# Mutating a nanobody against a Mesorhizobium carrier domain-containing protein

Target, a carrier domain-containing protein from unclassified Mesorhizobium: MDTLDLLRSALLEECGVEPNTVASSTHLLNDLDIDSLDLLRASYRIERTCGVKLPVQQWIALEYGDAAVEKSPFLVEEVCRYIEGVMNEPPGEKKFGVLGKD

Starting nanobody, the binder, numbered sequentially along its chain: QVQLAESGGGLVQAGGSLRLSCAASGRGFFVTPDGWFRQAPGKERDFVAGISLGSGSTYYADSVKGRFTITRDNYKNTLYLQMDSLKPEDTAVYYCKGKEFNFRRKEFYDVWGQGTLVTVSS

Predicted structure:
Amino acid sequence: MDTLDLLRSALLEECGVEPNTVASSTHLLNDLDIDSLDLLRASYRIERTCGVKLPVQQWIALEYGDAAVEKSPFLVEEVCRYIEGVMNEPPGEKKFGVLGKD
Amino acid sequence: QVQLAESGGGLVQAGGSLRLSCAASGRGFFVTPDGWFRQAPGKERDFVAGISLGSGSTYYADSVKGRFTITRDNYKNTLYLQMDSLKPEDTAVYYCKGKEFNFRRKEFYDVWGQGTLVTVSS
Repeated sequence: MDTLDLLRSALLEECGVEPNTVASSTHLLNDLDIDSLDLLRASYRIERTCGVKLPVQQWIALEYGDAAVEKSPFLVEEVCRYIEGVMNEPPGEKKFGVLGKD
Repeated sequence: QVQLAESGGGLVQAGGSLRLSCAASGRGFFVTPDGWFRQAPGKERDFVAGISLGSGSTYYADSVKGRFTITRDNYKNTLYLQMDSLKPEDTAVYYCKGKEFNFRRKEFYDVWGQGTLVTVSS
């Protein structure tokens, strides 16, 4: 399953966002006109589809808090990398404190 | 709509310890608890301890440094205040503060809990 296509599908179905406007460089909050309920519904759909819980609250804290971050966690490429990273974690050894866990 | 719920207050003897908790809950809202304040009778609400968003840096009022420890469990979205070596002067209503994110304005707004009473007897 292509992770970008998964994200595009969730944004279309839950937020009404056209898939062809969603590229690797797209910023979910700055470049798309979606609200908190849209984002929550999209995140729940992703969780149901691939089992990955998106840590939106921590991403907000990183983006709009006092930390210096190299890349915004709301860039599509960063969201996809997070999803793929969680899907590829070895089973049986989950650690608390991983950045992006709720 | 947004609720911060403090717990863990009570009566304790001087020299004792308490642990306060603050859980953030609410449908469709993004709230991060980030600080503790207290208000003694007849006084203004004073800063006790805080954790900055993003970096997680901790800050303490001089009157509590070395005795109180603030922590946040991001998984449970819960803020804690471990209070050791309590003094009668620590008697107050303790309030949890949090930051609610507004998606339209892209800004944080302060939200407050209802408070939990801590009484330290001499």

All structures here were modeled, and every statement about affinity is a prediction from those models, not a measurement.

Variant 1. We begin with T32L/F103M. In CDR1, T32 hydrogen-bonded to target Q57; in CDR3, F103 lay against target L29, D35, S36, L39 and I60. The pair was expected to enhance affinity and was carried forward. The binder shifted, L32 traded the hydrogen bond for packing on target Q57 and A61, and M103 kept all those partners except I60. Leucine's larger nonpolar surface and methionine's flexibility may both have improved the fit.

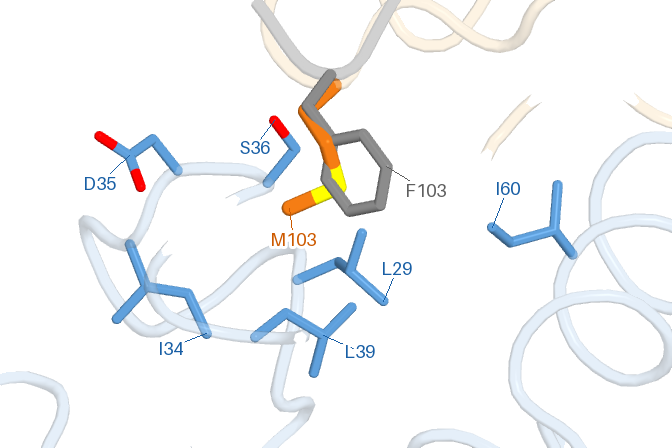
F103M beside target L29, D35, S36, L39 and I60, with the old side chain gray, the new one orange and target residues blue. Dashes in these pictures mark polar contacts in a single prediction; the description keeps to bonds found in a majority of the models.

Variant 2. Next came F30I/S55Y. F30 in CDR1 now touched target S36, L39 and I60, while S55 in CDR2 hydrogen-bonded to target D66 through both backbone and side chain. Affinity was expected to rise, making this the best design so far. In another shifted pose, I30 met target S36 and L40, and binder G28 gained a backbone hydrogen bond to S36. Y55 kept its backbone bond and covered target D66 and A67, so added packing may have offset the lost serine bond.

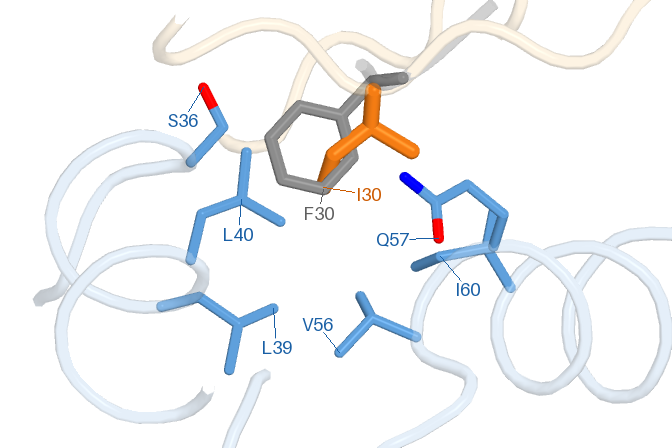
F30I among target S36, L39, L40, Q57 and I60.

Variant 3. S52G/Y55F removed two CDR2 hydroxyls. S52 had hydrogen-bonded to target D66, and Y55 had covered D66 and A67. This was expected to reduce affinity and was set aside. G52 made no lasting contact, and F55 retained D66 but lost A67. Depriving the aspartate of a hydrogen-bond donor was one plausible cost.

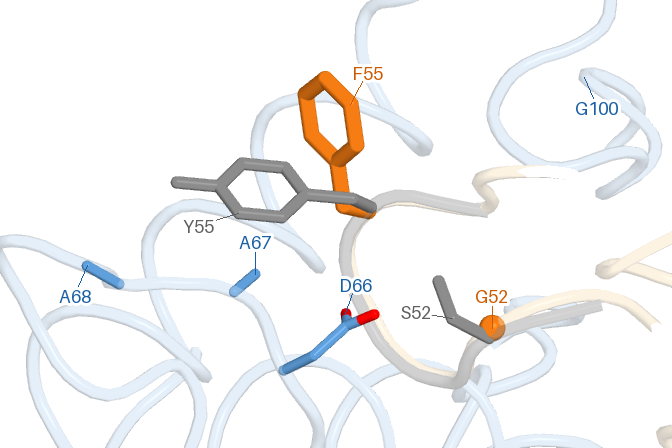
S52G/Y55F near target D66, A67 and A68.

Variant 4. F29S/G54D changed two lightly engaged residues: binder F29 grazed target S36 and L40, and G54 brushed the region around target A61, L62, D66 and A67. The models pointed to reduced affinity. D54 touched target A67 and bonded to its backbone, but binder S52 lost its bond to D66, and binder L32 and L53 left target A61. A second negative charge near D66 may have unsettled the loop.

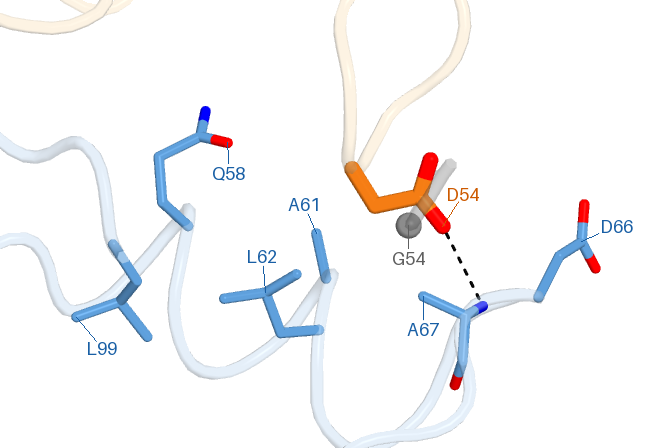
G54D near target A61, L62, D66 and A67.

Variant 5. G54Y/N102S replaced the same glycine, along with a CDR3 asparagine that had no stable target contact. Enhanced affinity was expected, and this became the best design so far. Y54 settled against target A61, L62 and A67 and took over from binder L53 in making a backbone hydrogen bond to D66. S102 stayed unengaged. The ring probably filled a nonpolar patch that glycine left open, though neither mutation was tried alone.

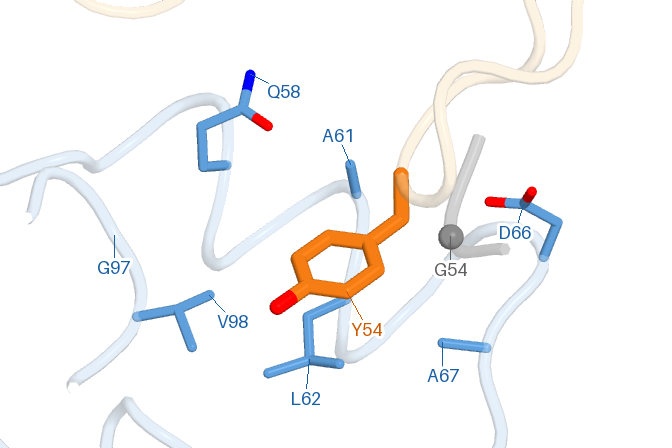
G54Y against target A61, L62, D66 and A67.

Variant 6. Y54G/K106G removed that ring and a CDR3 lysine, which lay along target L29 and Y64 and hydrogen-bonded to the L29 backbone. A large drop in affinity was expected. G54 only skimmed its patch, and G106 had no steady partner. Binder L53 regained its backbone bond to target D66, apparently too little to replace two large side chains.

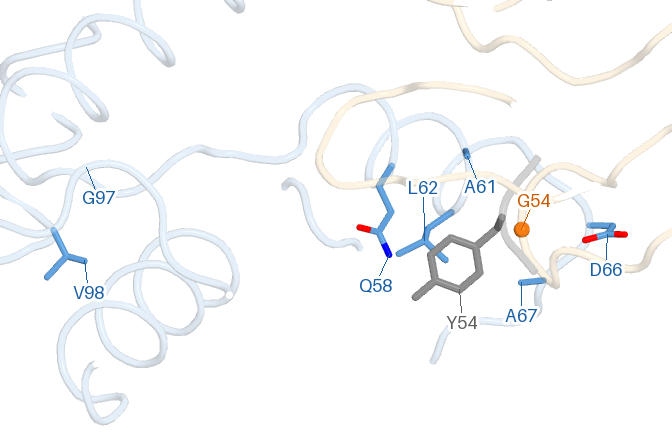
Y54G near target A61, L62, D66 and A67.

Variant 7. Returning to variant 5, L53N/Y55R made CDR2 more polar. L53 had only brushed target Q58, A61, G65 and D66, whereas Y55 rested on D66 and A67. The pair was expected to reduce affinity sharply. No reliable pose emerged, so contacts could not explain why. Placing an arginine near an aspartate was no guarantee of a predicted gain.

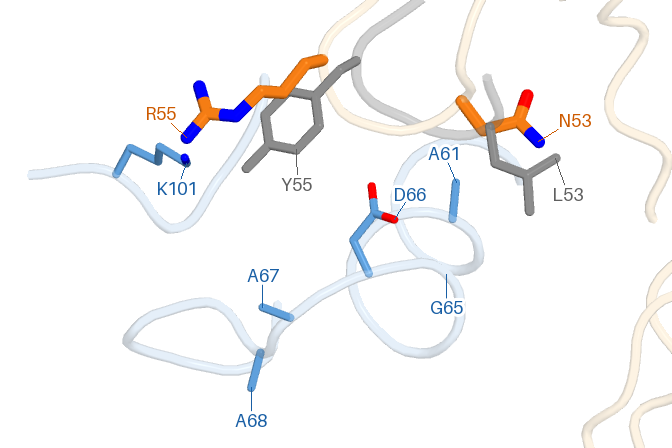
L53N/Y55R near target A61, G65, D66 and A67.

Variant 8. Y54V/K106N shortened the tyrosine on target A61, L62 and A67 and the lysine on target L29 and Y64. Expected affinity fell steeply, and the model could not place the binder with confidence. Both replacements may have lacked the necessary reach.

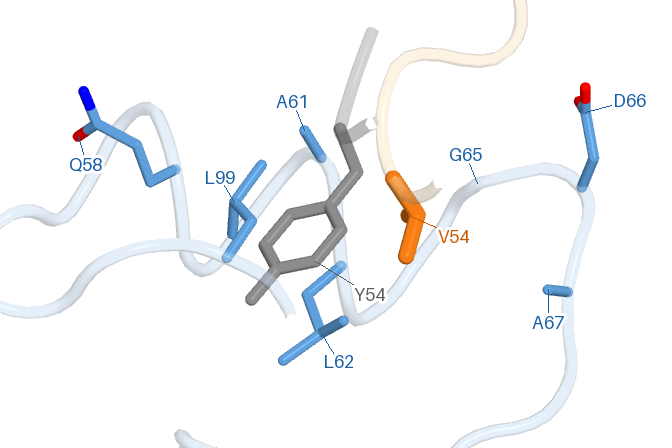
Y54V near target A61, L62, D66 and A67.

Variant 9. In L32A/K106L, the original leucine touched target Q57 and A61, and the lysine bonded to the backbone of target L29. These mutations were expected to reduce affinity greatly. A32 lost contact, while L106 touched target L29, N30 and Y64 without a hydrogen bond. The binder shifted, its F29 engaging the target as G28 and I30 let go. Nonpolar contact alone may not replace lysine's amine, although the shortened residue 32 could also have been responsible.

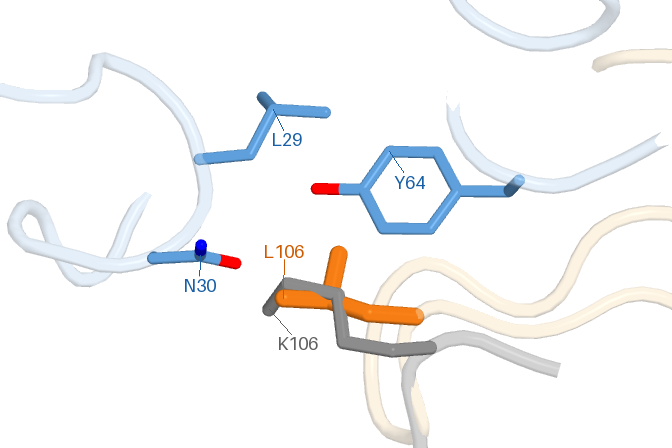
K106L beside target L29, N30 and Y64.

Variant 10. Y54T/Y55F altered both CDR2 tyrosines, which together covered target A61, L62, D66 and A67. Much lower affinity was expected. Each new residue touched only A67, and both binder S52 and the backbone at 54 lost their bonds to D66. Threonine was probably too small to span the patch.

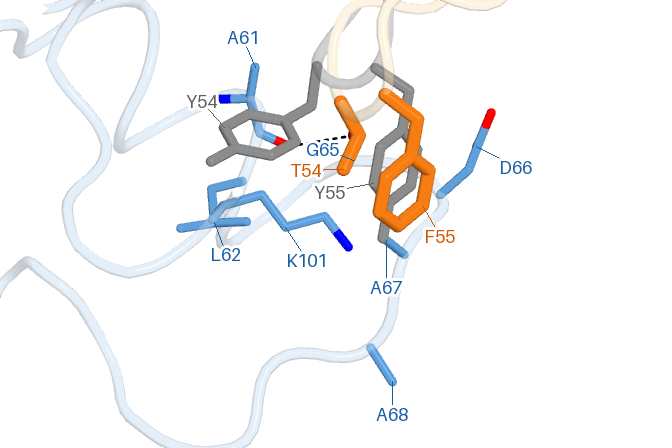
Y54T/Y55F near target A61, L62, D66 and A67.

Variant 11. L53V/Y55L replaced the leucine grazing target A61 and the tyrosine on target D66 and A67. The expected reduction in affinity was large. V53 gained packing on A61, but L55 had no persistent contact and binder Y54 lost its backbone bond to D66. The small gain seemingly could not offset a looser hold on the target loop.

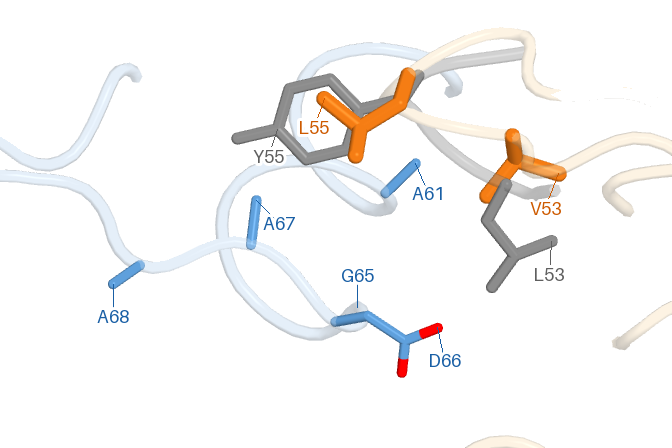
L53V/Y55L near target A61, D66 and A67.

Variant 12. Y54F/Y55G took the hydroxyl from the tyrosine on target A61, L62 and A67, and the whole side chain from its neighbor on D66 and A67. This was expected to lower affinity substantially. F54 kept only L62 and A67, G55 was disengaged, and the bonds from binder positions 52 and 54 to D66 disappeared. The two rings may normally help hold those donors in place.

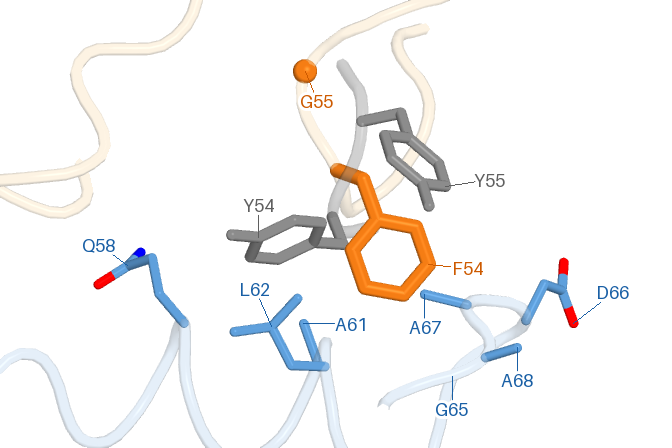
Y54F/Y55G near target A61, L62, D66 and A67.

Variant 13. Y55F/F101L changed the tyrosine on target D66 and A67 and a CDR3 phenylalanine lying against target I60 and Y64. Affinity was expected to fall markedly, and no dependable pose was found. Leucine may have covered I60 and Y64 less well than a flat ring, but there were no contacts to confirm this.

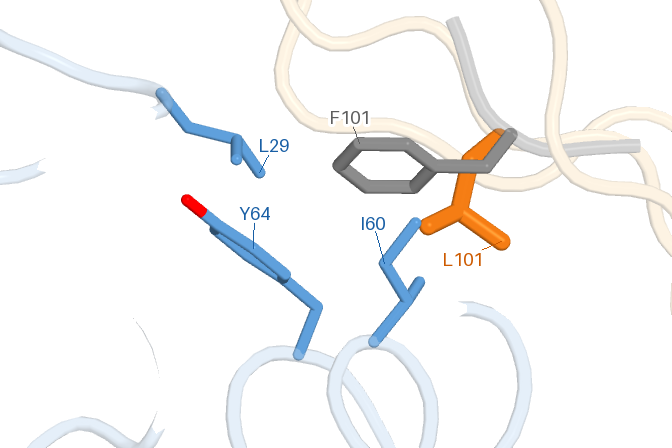
F101L, overlaid on the earlier design's pose, with target L29, I60 and Y64.

Variant 14. L32N/Y55F paired the same hydroxyl removal, beside target D66 and A67, with a polar replacement for the leucine on target Q57 and A61. The prediction was strongly reduced affinity. F55 kept both partners, and N32 hydrogen-bonded to Q57 but left A61. In the binder framework, N74 lost its bond to target Q58, and N77 left Q57. As variant 1 had hinted, packing may suit position 32 better than a small polar group.

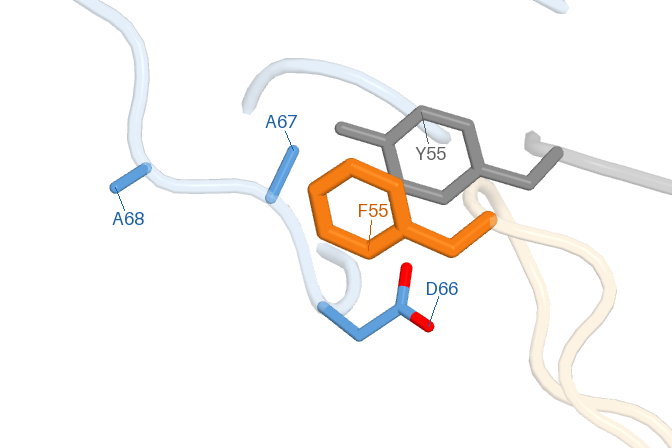
Y55F beside target D66, A67 and A68.

Variant 15. F101L/K106V changed two CDR3 neighbors of target Y64, with F101 also touching target I60 and K106 target L29. The pair was expected to reduce affinity severely. The pose was too uncertain to read, but shrinking both side chains plausibly left Y64 poorly covered.

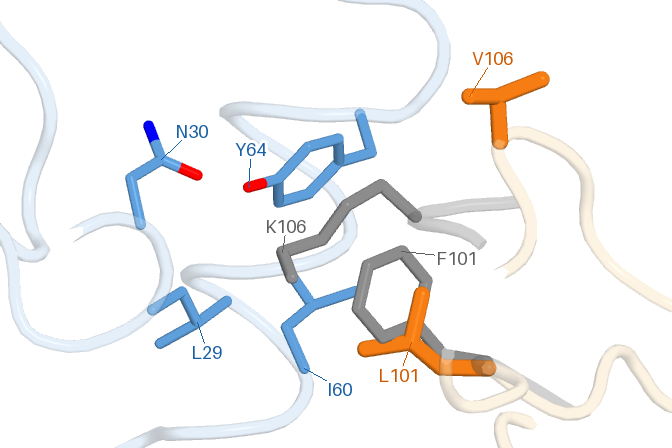
F101L/K106V, overlaid on the earlier design's pose, with target L29, N30, I60 and Y64.

Variant 16. L32Y/Y55L put a ring in place of the leucine on target Q57 and A61, and removed the ring on target D66 and A67. Expected affinity declined. Y32 added target I60 and a bond to the Q57 backbone, and L55 held both D66 and A67. However, binder I30, N74 and Y75 lost contacts with target L40, Q58 and K53, respectively. The bulkier residue 32 may have gained at their expense.

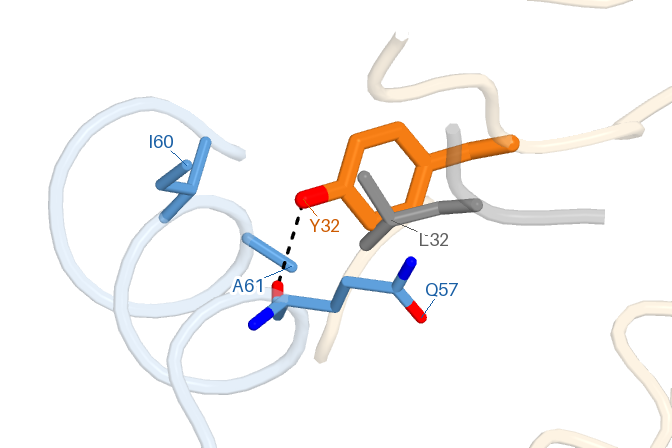
L32Y against target Q57, I60 and A61.

Variant 17. Y55W/F108G enlarged the ring on target D66 and A67 and deleted a CDR3 ring on target I60 and Y64. A major reduction in affinity was expected, with no trustworthy pose. Losing F108's nonpolar surface was a plausible cause, so tryptophan could not be judged separately.

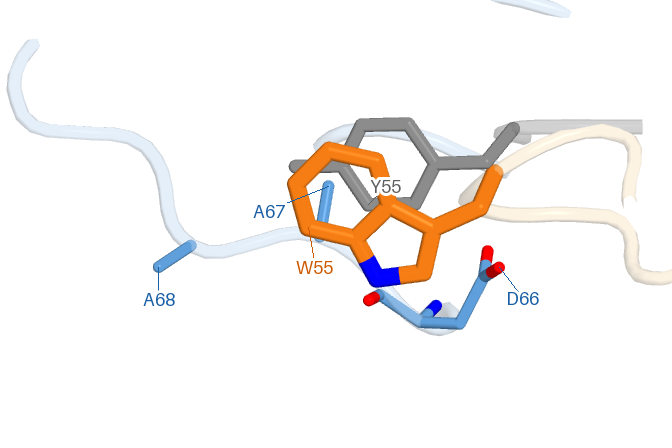
Y55W, overlaid on the earlier design's pose, with target D66, A67 and A68.

Variant 18. I30Y/Y54H replaced the isoleucine on target S36 and L40 and the tyrosine on target A61, L62 and A67. Affinity was expected to be far lower, and the binder's placement was uncertain. Crowding at 30 or a smaller, more polar ring at 54 were possible reasons, without contacts to support either.

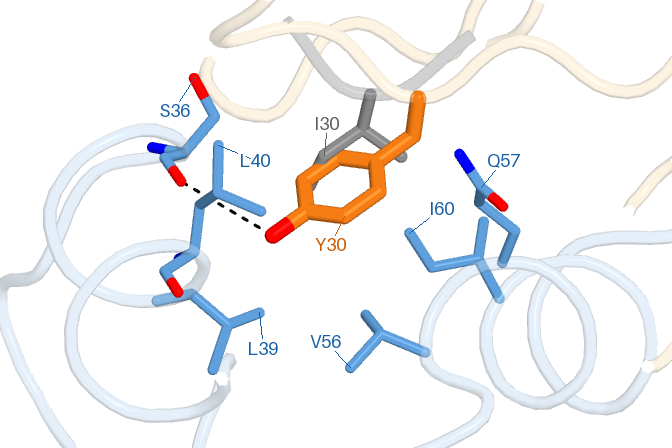
I30Y among target S36, L39, L40, Q57 and I60.

Variant 5 was therefore the best overall, carrying F30I/T32L/G54Y/S55Y/N102S/F103M. Its interface was modeled with confidence, and it was expected to enhance affinity greatly over the start.

Final design: QVQLAESGGGLVQAGGSLRLSCAASGRGFIVLPDGWFRQAPGKERDFVAGISLYYGSTYYADSVKGRFTITRDNYKNTLYLQMDSLKPEDTAVYYCKGKEFSMRRKEFYDVWGQGTLVTVSS

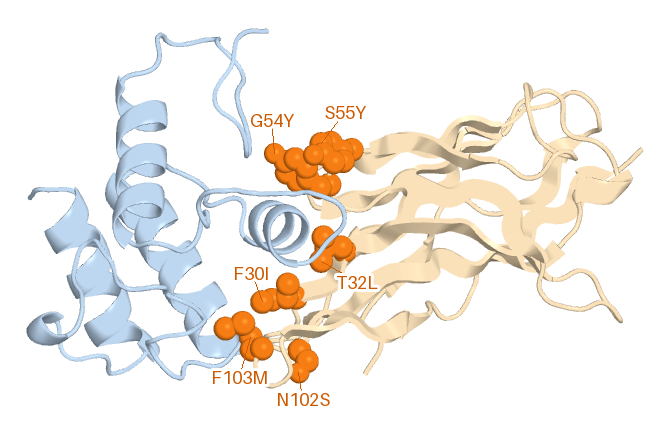
The final complex, with the target pale blue, the binder pale orange and side chains that differ from the start as orange spheres.

So what did this target want? In CDR2, the predictions favored tyrosines at 54 and 55, covering target A61, L62, D66 and A67, with S52 and the backbone at 54 hydrogen-bonding to D66. In CDR1, they favored medium-sized aliphatic residues: I30 on target S36 and L40, and L32 on target Q57 and A61. In CDR3, they favored rings at 101 and 108 against target I60 and Y64, flexible M103 across target L29, I34, D35, S36 and L39, and a long hydrogen-bond donor, K106, reaching the L29 backbone. Framework N74, Y75 and N77 added contacts with target K53, Q57, Q58 and F96, but were never varied.

The predictions disfavored variants that shrank the aromatic residues at 54, 55, 101 or 108, replaced K106, removed the S52 hydroxyl or put an acid beside target D66. Even Y55F appeared only in variants with lower expected affinity. Because mutations always came in pairs, each single-position preference remains an inference, but the models consistently favored broad packing that preserved the hydrogen bonds around it.